Target, a bacterial integrase: MLTSKDISDAKKRLNKPEGHHEHDDCIRIAYEWLDAQTITKSIGSRQYALKHMIERWAGRYVSQSDVEVAAELHPCIRGKYPFFNISSRLTEPSTTRLEAIGQAMTHHNRESHQTKDYSRHEDTAR

Starting antibody Fv: VH: EVQLVESGGGLVKPGGSLKLSCAVSGFDIGDYYMSWIRQTPENRLEWVASISPYRGIAYYPDSVKGRFTISRDNAKNTLFLQMSSLGSEDTAMYYCARVIEIFLGGSVIIYFDYWGPGTSVTVSS VL: DVQMTQSTSSLSASLGDRVTISCRASQDIGRHLNWYQQKPGGTVKLLIYYTSNLHSGVPSRFSGRGSGTDFSLTITNLEREDIATYFCQQHYELPFTFGGGTKLEIK

The two are predicted to dock like this:
């Protein structure tokens, strides 16, 4: 469960000079996207355009730093951006995950979202 | 209409085990954080477990970690608390509660908006 | 861990009174504080979340304020249905922790 303290502490640990966080909500957006993925035993070697897929799904710009903080906070996620222990068969997360996130769907990124970019879909699996 | 109804409480000997249930109607438990909160005979409220929506990641305070397991059956819309190695300090009324988590203004806002009536657990020789 | 203290364990007041219940955190929790009401018979209900936001259906005679370590719940125009125990709870960090409660009685 992410608390305000968890996010604040993780941002301090990952604060790099070139690091940029759009908004704390963007950390949760990235967290929810990662949470929907199938976890694998080992870190994959296949590179993804993860931040862009997350942005399109959520309708909100998300920085690489937001994704990095979210990955550190997630108990099941290991690795370094863009290489995580998630399946290359990506799962499209349910938009229900975004309903309590104030910054979700506030930008035009949603217009570029394609369900066909995902092999699995959380809404149909439910 | 939101309803949470706990069951499975009772009298158990020290070192024993007990499984509590919470039957939920009015919303899908897989879409919300769900929690167990207990109230001791001294009327102190203590958070004892939470489970995340979707993936079902469990969270516990140190006092119960390793002894308690929160779980759910989404098809039956039922939350569970498996308790083991019970001691007198675990005697309490156990409540099932729904958690609301809101991300707004850079803050994470978390509260328990609906509670069941509770089920009583007594650990006694 | 954050310890929550309600220094007053019991209050007596008259119908129509203004009552203030205090809550103190052992460290700065910003505005991450909720209030709950437990009426006789064990029903627990959310009153206020994030210091000052009234939960749906809560009468406007309830209000909350504070920041950092010092918080209060105010009830104006006290009614018989307000006989209850009131608990504060912080949500800034895990574990979530509650105050010891303040029991409100009507004279």
């Amino acid at each position: 469960m992410l608390t305000s303290k968890d996010i604040s502490d993780a941002k301090k640990r990952l604060n790099k000079p070139e690091g940029h966080h759009e908004h704390d909500d963007c950390i949760r957006i990235a967290y929810e996207w990662l949470d929907a993925q199938t976890i694998t035993k080992s870190i994959g070697s296949r590179q993804y355009a993860l931040k862009h897929m997350i942005e399109r799904w959520a309708g909100r710009y998300v920085s690489q730093s937001d994704v990095e903080v979210a990955a550190e906070l997630h108990p099941c996620i290991r690795g370094k951006y863009p290489f995580f222990n998630i399946s290359s068969r990506l799962t499209e997360p349910s938009t229900t995950r975004l309903e309590a996130i104030g910054q979700a769907m506030t930008h035009h990124n949603r217009e570029s979202h394609q369900t066909k970019d995902y092999s699995r879909h959380e809404d149909t699996a439910r | 209409e939101v309803q949470l109804v706990e069951s499975g409480g009772g009298l158990v000997k020290p070192g024993g085990s007990l499984k509590l249930s919470c039957a939920v109607s009015g919303f899908d438990i897989g879409d919300y954080y769900m929690s167990w909160i207990r109230q001791t005979p001294e009327n102190r409220l203590e958070w004892v477990a939470s489970i995340s929506p979707y993936r079902g990641i469990a969270y516990y305070p140190d006092s119960v970690k390793g002894r308690f397991t929160i779980s759910r059956d989404n098809a039956k819309n039922t939350l569970f608390l498996q308790m083991s190695s019970l001691g007198s300090e675990d005697t309490a009324m156990y409540y099932c509660a729904r958690v609301i988590e809101i991300f707004l203004g850079g803050s994470v806002i978390i509260y328990f908006d609906y509670w069941g009536p509770g089920t009583s657990v007594t650990v006694s020789s | 861990d954050v310890q929550m203290t309600q220094s007053t364990s019991s209050l007596s007041a008259s119908l129509g009174d203004r009552v203030t219940i205090s809550c103190r955190a052992s460290q700065d929790i910003g505005r991450h504080l909720n209030w709950y009401q437990q009426k006789p018979g064990g029903t627990v209900k959310l009153l206020i979340y994030y210091t000052s936001n009234l939960h749906s259906g809560v009468p406007s005679r309830f209000s909350g304020r504070g920041s950092g370590t010092d918080f209060s719940l105010t009830i104006t125009n006290l009614e018989r249905e307000d006989i209850a125990t009131y608990f504060c709870q912080q949500h800034y960090e895990l574990p979530f922790t509650f105050g010891g409660g303040t029991k409100l009685e009507i004279k």

HC and LC mark heavy- and light-chain residues, numbered sequentially along each chain rather than by an antibody scheme. All structures and binding outcomes here were predicted by computer, and none was measured.

The site combined the target's N-terminal residues, M1 to K5, with neighboring helices and loops. Both antibody chains gathered around that N-terminus, while CDR-H2 reached target D35 and R97, and CDR-H3 lay against target D25, R28 and A100 to G102. Each trial mutated the best design so far, the incumbent.

## Trial 1: HC E101S

HC E101, in CDR-H3, formed a salt bridge with target R28. Changing it to serine left the antibody a stronger predicted binder, and the variant became the incumbent.

The serine only grazed target A100, so new contacts did not explain the gain. Burying a charge means stripping away its water, and this salt bridge may not have repaid that cost.

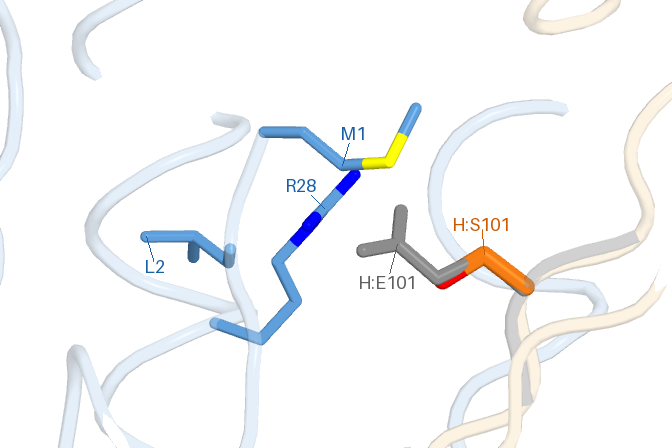
HC E101S near target M1, L2 and R28, with the old side chain gray, the new one orange and target residues blue. Here and below, any dashes link polar atoms that lie close in one sampled model; the text goes by what most predictions agree on, which may be fewer bonds.

## Trial 2: HC S101Y and F103Y

HC S101 made little contact, whereas HC F103 packed against target L2, I7, D25, R28 and I101 and paired its backbone with A100 and G102. Per the model, binding fell sharply with tyrosine at both positions.

Both tyrosines hydrogen-bonded to target R28, and HC Y101 also reached M1 and L2. However, HC Y103 lacked the contacts with target L2, D25 and G102, and HC I110 lost target T3. The added bulk probably unsettled the loop.

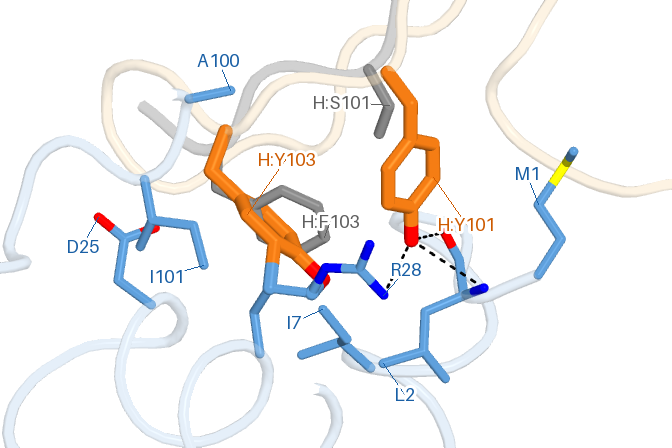
HC S101Y and F103Y among target M1, L2, I7, D25, R28, A100 and I101.

## Trial 3: HC Y54Q and L104Y

HC Y54, in CDR-H2, hydrogen-bonded to target T96 and rested against R97; HC L104, in CDR-H3, skimmed target D25 and G102. The predicted effect of the pair was much weaker binding.

HC Q54 still met target R97 but lost T96, while HC Y104 only brushed target D25. Losing the hydrogen bond and a flat ring against arginine was a plausible cause, though neither mutation was tested alone.

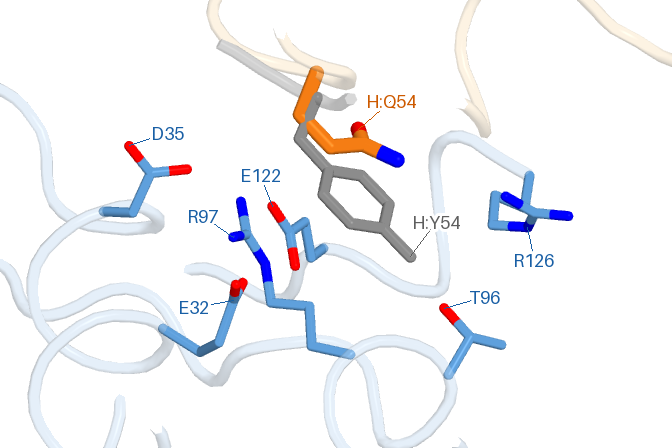
HC Y54Q with target D35, T96 and R97 nearby.

## Trial 4: HC Y33F, Y54K and S107D

HC Y33, in CDR-H1, lay against target M1, HC Y54 held target T96 and R97, and HC S107, in CDR-H3, grazed target S4. As I saw the prediction, these mutations were a large loss for binding.

HC F33 and D107 kept their predecessors' contacts, but the bond to target T96 vanished, as did a salt bridge between HC D31 and target R126. Lysine also put a positive charge beside target R97, which may have contributed.

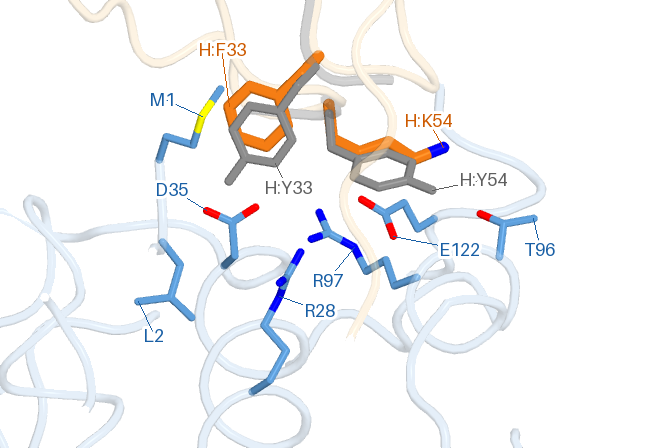
HC Y33F and Y54K beside target M1, T96 and R97.

## Trial 5: HC G56P and LC H32N

HC G56, in CDR-H2, had no lasting target contact, while LC H32, in CDR-L1, packed against target S4 and hydrogen-bonded to it. My read of the model was a probable gain in affinity, and both mutations were carried forward.

The smaller asparagine kept the hydrogen bond without the packing, and HC I102 settled onto target A100. Proline stayed clear of the target but might have stiffened its loop. This trial could not apportion the credit.

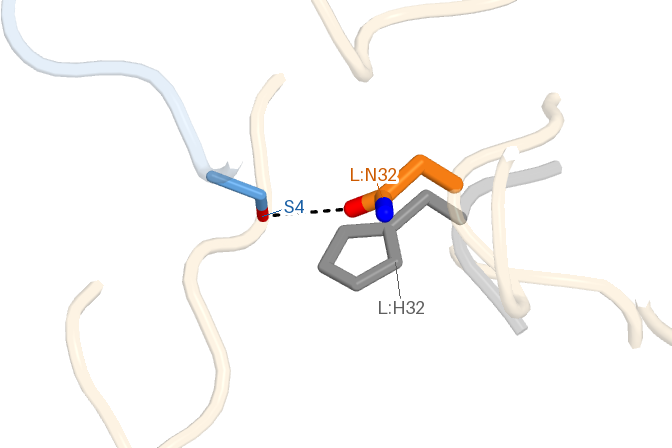
LC H32N next to target S4.

## Trial 6: HC L104S

HC L104 only skimmed target D25 and G102. Serine left the antibody about as good a binder in the prediction, so the incumbent stayed.

HC S104 still brushed target D25, suggesting that leucine's hydrophobic bulk had added little.

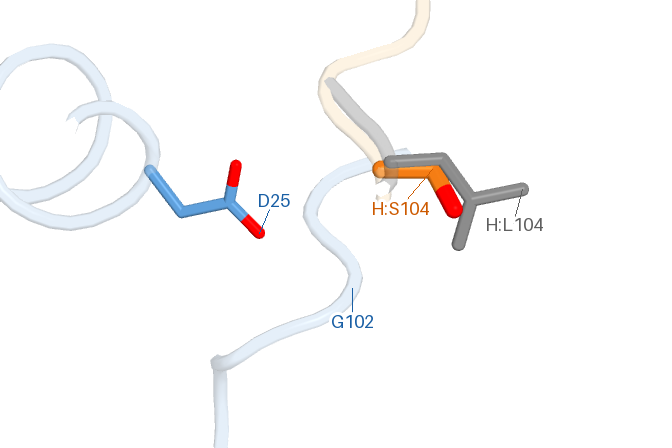
HC L104S near target D25 and G102.

## Trial 7: HC R55Y

HC R55, in CDR-H2, formed a salt bridge with target D35, hydrogen-bonded to the backbones of D35 and Q37, and lay against I39. With tyrosine, modelled binding dropped far below the incumbent's.

The variant could not be placed reliably, leaving its contacts unknown. A neutral ring presumably could not replace arginine's charge and spread of hydrogen-bond donors.

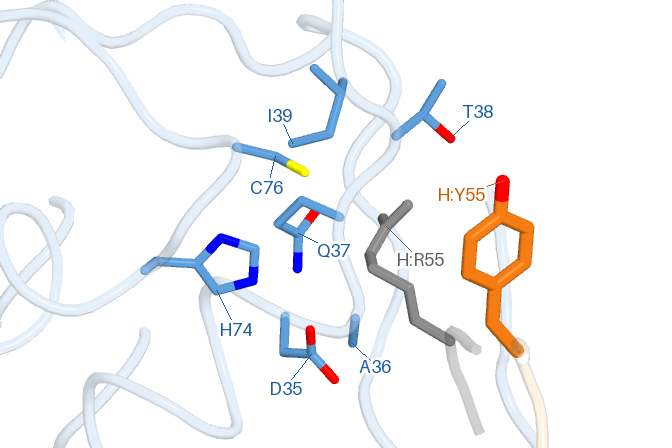
HC R55Y with target D35, Q37 and I39.

## Trial 8: HC I102Y

HC I102, in CDR-H3, rested on target A100. The computed effect of tyrosine here was weaker binding.

The ring made only glancing contact with target R28 and A100. Next door, HC F103 lost its backbone bonds to target A100 and G102 and its packing against I101. An oversized side chain had apparently dislodged its neighbor.

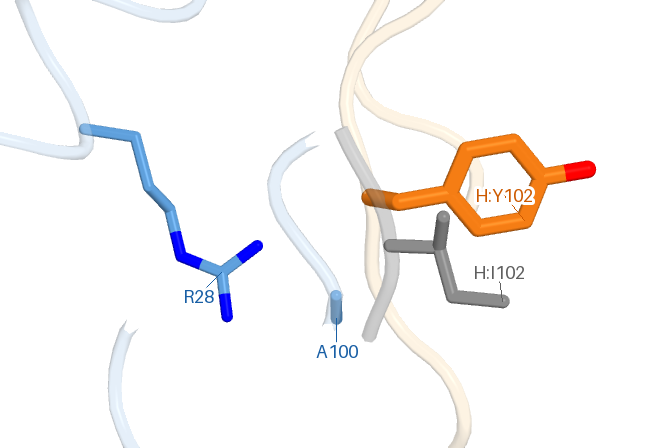
HC I102Y beside target R28 and A100.

## Trial 9: HC Y54E

Glutamate replaced HC Y54, the partner of target T96 and R97. I took the prediction as a heavy loss for binding.

No dependable binding geometry emerged. Although an acid might seem a natural match for target R97, glutamine, lysine and glutamate had now all appeared in much poorer variants, suggesting that tyrosine's shape and hydroxyl mattered more than charge.

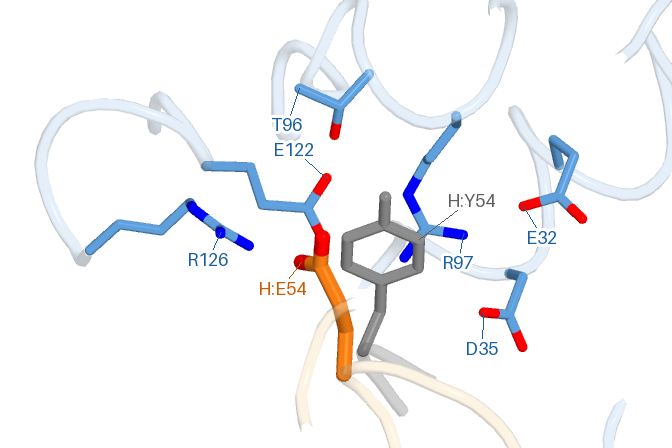
HC Y54E laid onto the incumbent's pose, near target D35, T96 and R97.

## Trial 10: HC S101Y, F103L and L104Y

In this incumbent, the backbone of HC S101 hydrogen-bonded to target R28, HC F103 nestled among target L2, I7, D25, R28 and I101, and HC L104 skimmed the edge. My read on the triple mutation was a large predicted loss in affinity.

HC L103 kept its backbone bonds but lost target L2, I7 and I101, and HC Y104 hardly engaged. As in trial 2, HC Y101 pressed against target M1, L2 and R28 while HC I110 lost target T3. Both crowding and poorer filling could have contributed.

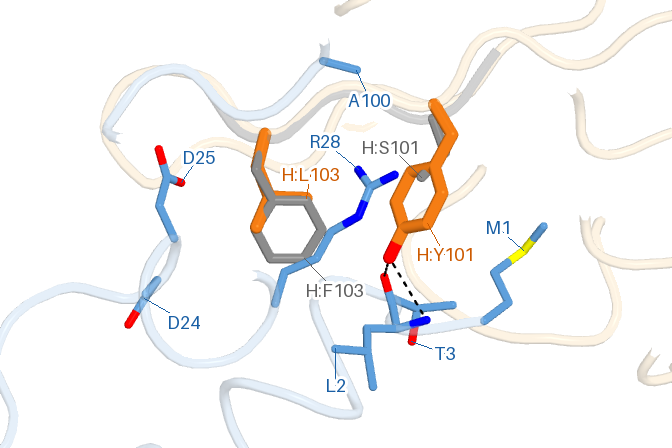
HC S101Y and F103L among target M1, L2, T3, D25 and R28.

## Trial 11: HC I110R

HC I110, in CDR-H3, sat against target M1 and T3. Arginine left the antibody a far weaker predicted binder.

The model gave no trustworthy arrangement to inspect. A long, charged side chain probably fitted badly where a compact hydrophobic one had met methionine.

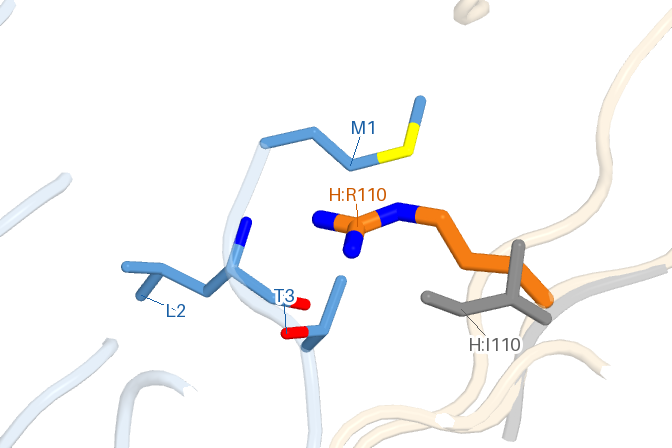
HC I110R superimposed on the incumbent's pose, with target M1, L2 and T3.

## Trial 12: HC L104S, HC I109L and LC H55A

HC L104 lightly touched target D25 and G102; neither HC I109, in CDR-H3, nor LC H55, in CDR-L2, touched the target consistently. Per the model, binding moved upward, and all three mutations entered the incumbent.

The contacts did not explain why. HC S104 grazed target D25, the other two remained uninvolved, and packing was lost between HC F103 and target I101 and between HC V108 and target S4. Since HC L104S alone had been neutral, the gain probably required at least one of its companions.

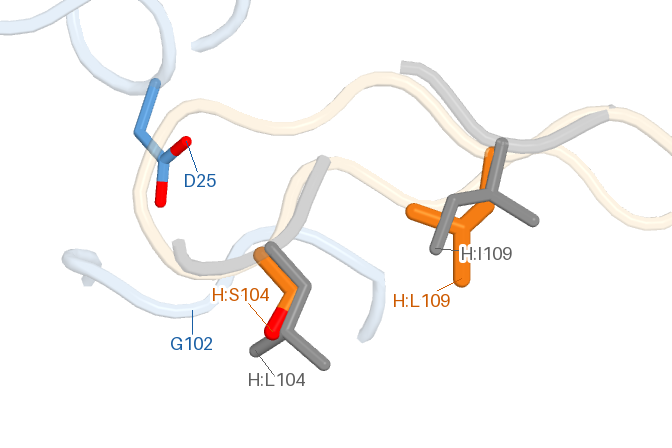
HC L104S and I109L with target D25 and G102.

## Trial 13: HC V99T and LC Y92R

HC V99, in CDR-H3, brushed target M1. LC Y92, in CDR-L3, covered target S4 and K5 and bonded through its backbone to T3 and K5. The expected effect of the two mutations was much weaker binding.

The antibody adopted a different pose, with HC T99 making no stable contact. LC R92 bonded to the backbone of target Q47 and lay against the like-charged R46. Removing the ring may have loosened the hold on the N-terminus.

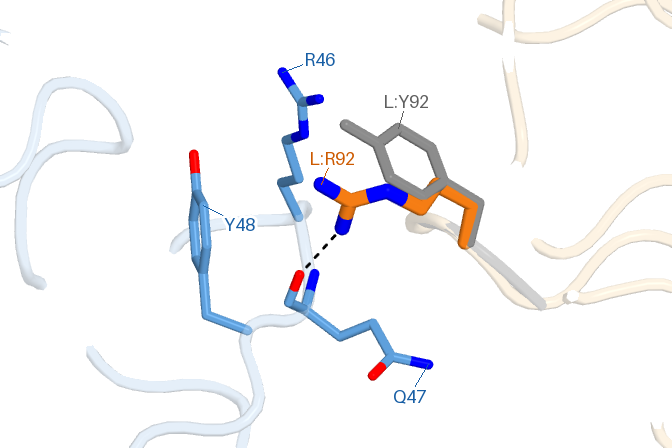
LC Y92R near target R46, Q47 and Y48, with the old binder laid onto the new pose.

## Trial 14: HC I102V, LC Y92S and LC E93V

HC I102 contacted target A100, LC Y92 held target T3 to K5, and LC E93 leaned on target K5. To my eye, the computed result was a large loss for binding.

The model settled on no reliable pose. Losing LC Y92 was again a suspect, but so was removing an acid beside target K5, and no mutation was isolated.

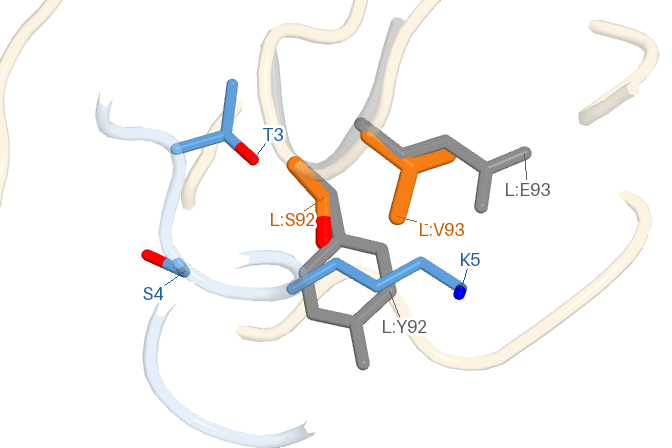
LC Y92S and E93V overlaid on the incumbent's pose, beside target T3, S4 and K5.

## Trial 15: HC I102L and LC N32D

HC I102 lay on target A100, and LC N32 hydrogen-bonded to target S4. My read of the prediction was probably no real difference, and the incumbent stood.

Both contacts survived, consistent with replacements of similar size that could still pack or accept a hydrogen bond.

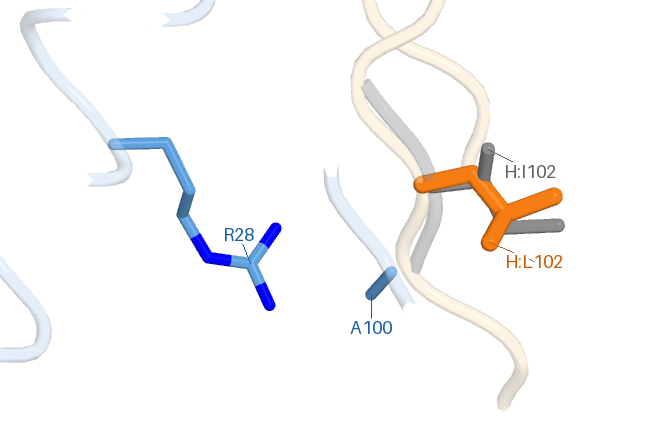
HC I102L near target R28 and A100.

## Trial 16: LC N32H

This mutation restored the original histidine where LC N32 bonded to target S4. It left the antibody a weaker binder in the model and was not kept.

Histidine retained the bond and added packing, and HC V108 regained target S4, but HC F103 lost target D24. The larger ring may have shifted the fit, which supported a role for asparagine in trial 5.

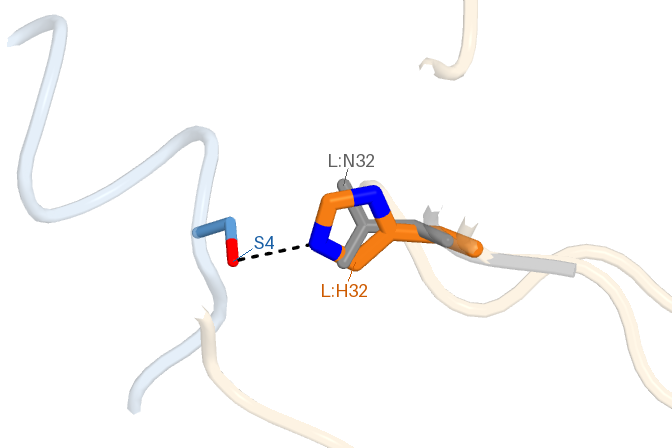
LC N32H beside target S4.

## What the predictions favored

The best design came from trial 12 and was predicted to bind far better than the start. It carried HC G56P, E101S, L104S and I109L, plus LC H32N and H55A.

Final sequence: VH: EVQLVESGGGLVKPGGSLKLSCAVSGFDIGDYYMSWIRQTPENRLEWVASISPYRPIAYYPDSVKGRFTISRDNAKNTLFLQMSSLGSEDTAMYYCARVISIFSGGSVLIYFDYWGPGTSVTVSS VL: DVQMTQSTSSLSASLGDRVTISCRASQDIGRNLNWYQQKPGGTVKLLIYYTSNLASGVPSRFSGRGSGTDFSLTITNLEREDIATYFCQQHYELPFTFGGGTKLEIK

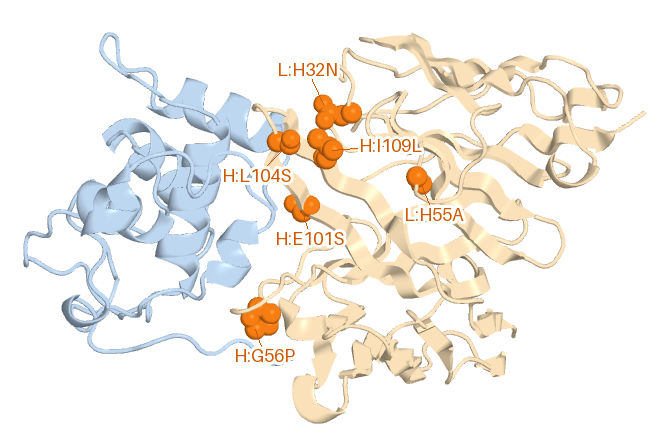
The final complex, with the target pale blue, the binder pale orange and mutated side chains as orange spheres.

The predictions favored arginine at HC 55 for target D35 and the nearby backbone, tyrosine at HC 54 against target R97, and hydrophobic isoleucine at HC 110 by the target's N-terminus. Phenylalanine at HC 103, among target L2, I7 and R28, and tyrosine at LC 92, over target S4 and K5, also appeared central, although both were changed only in combinations.

Around these anchors, the model preferred modest side chains: serine at HC 101, isoleucine or leucine at HC 102, and asparagine or aspartate at LC 32. It argued against tyrosine at HC 101 to 103, against trading ring or hydrophobic anchors for charges, and against assuming that an added contact meant a better design.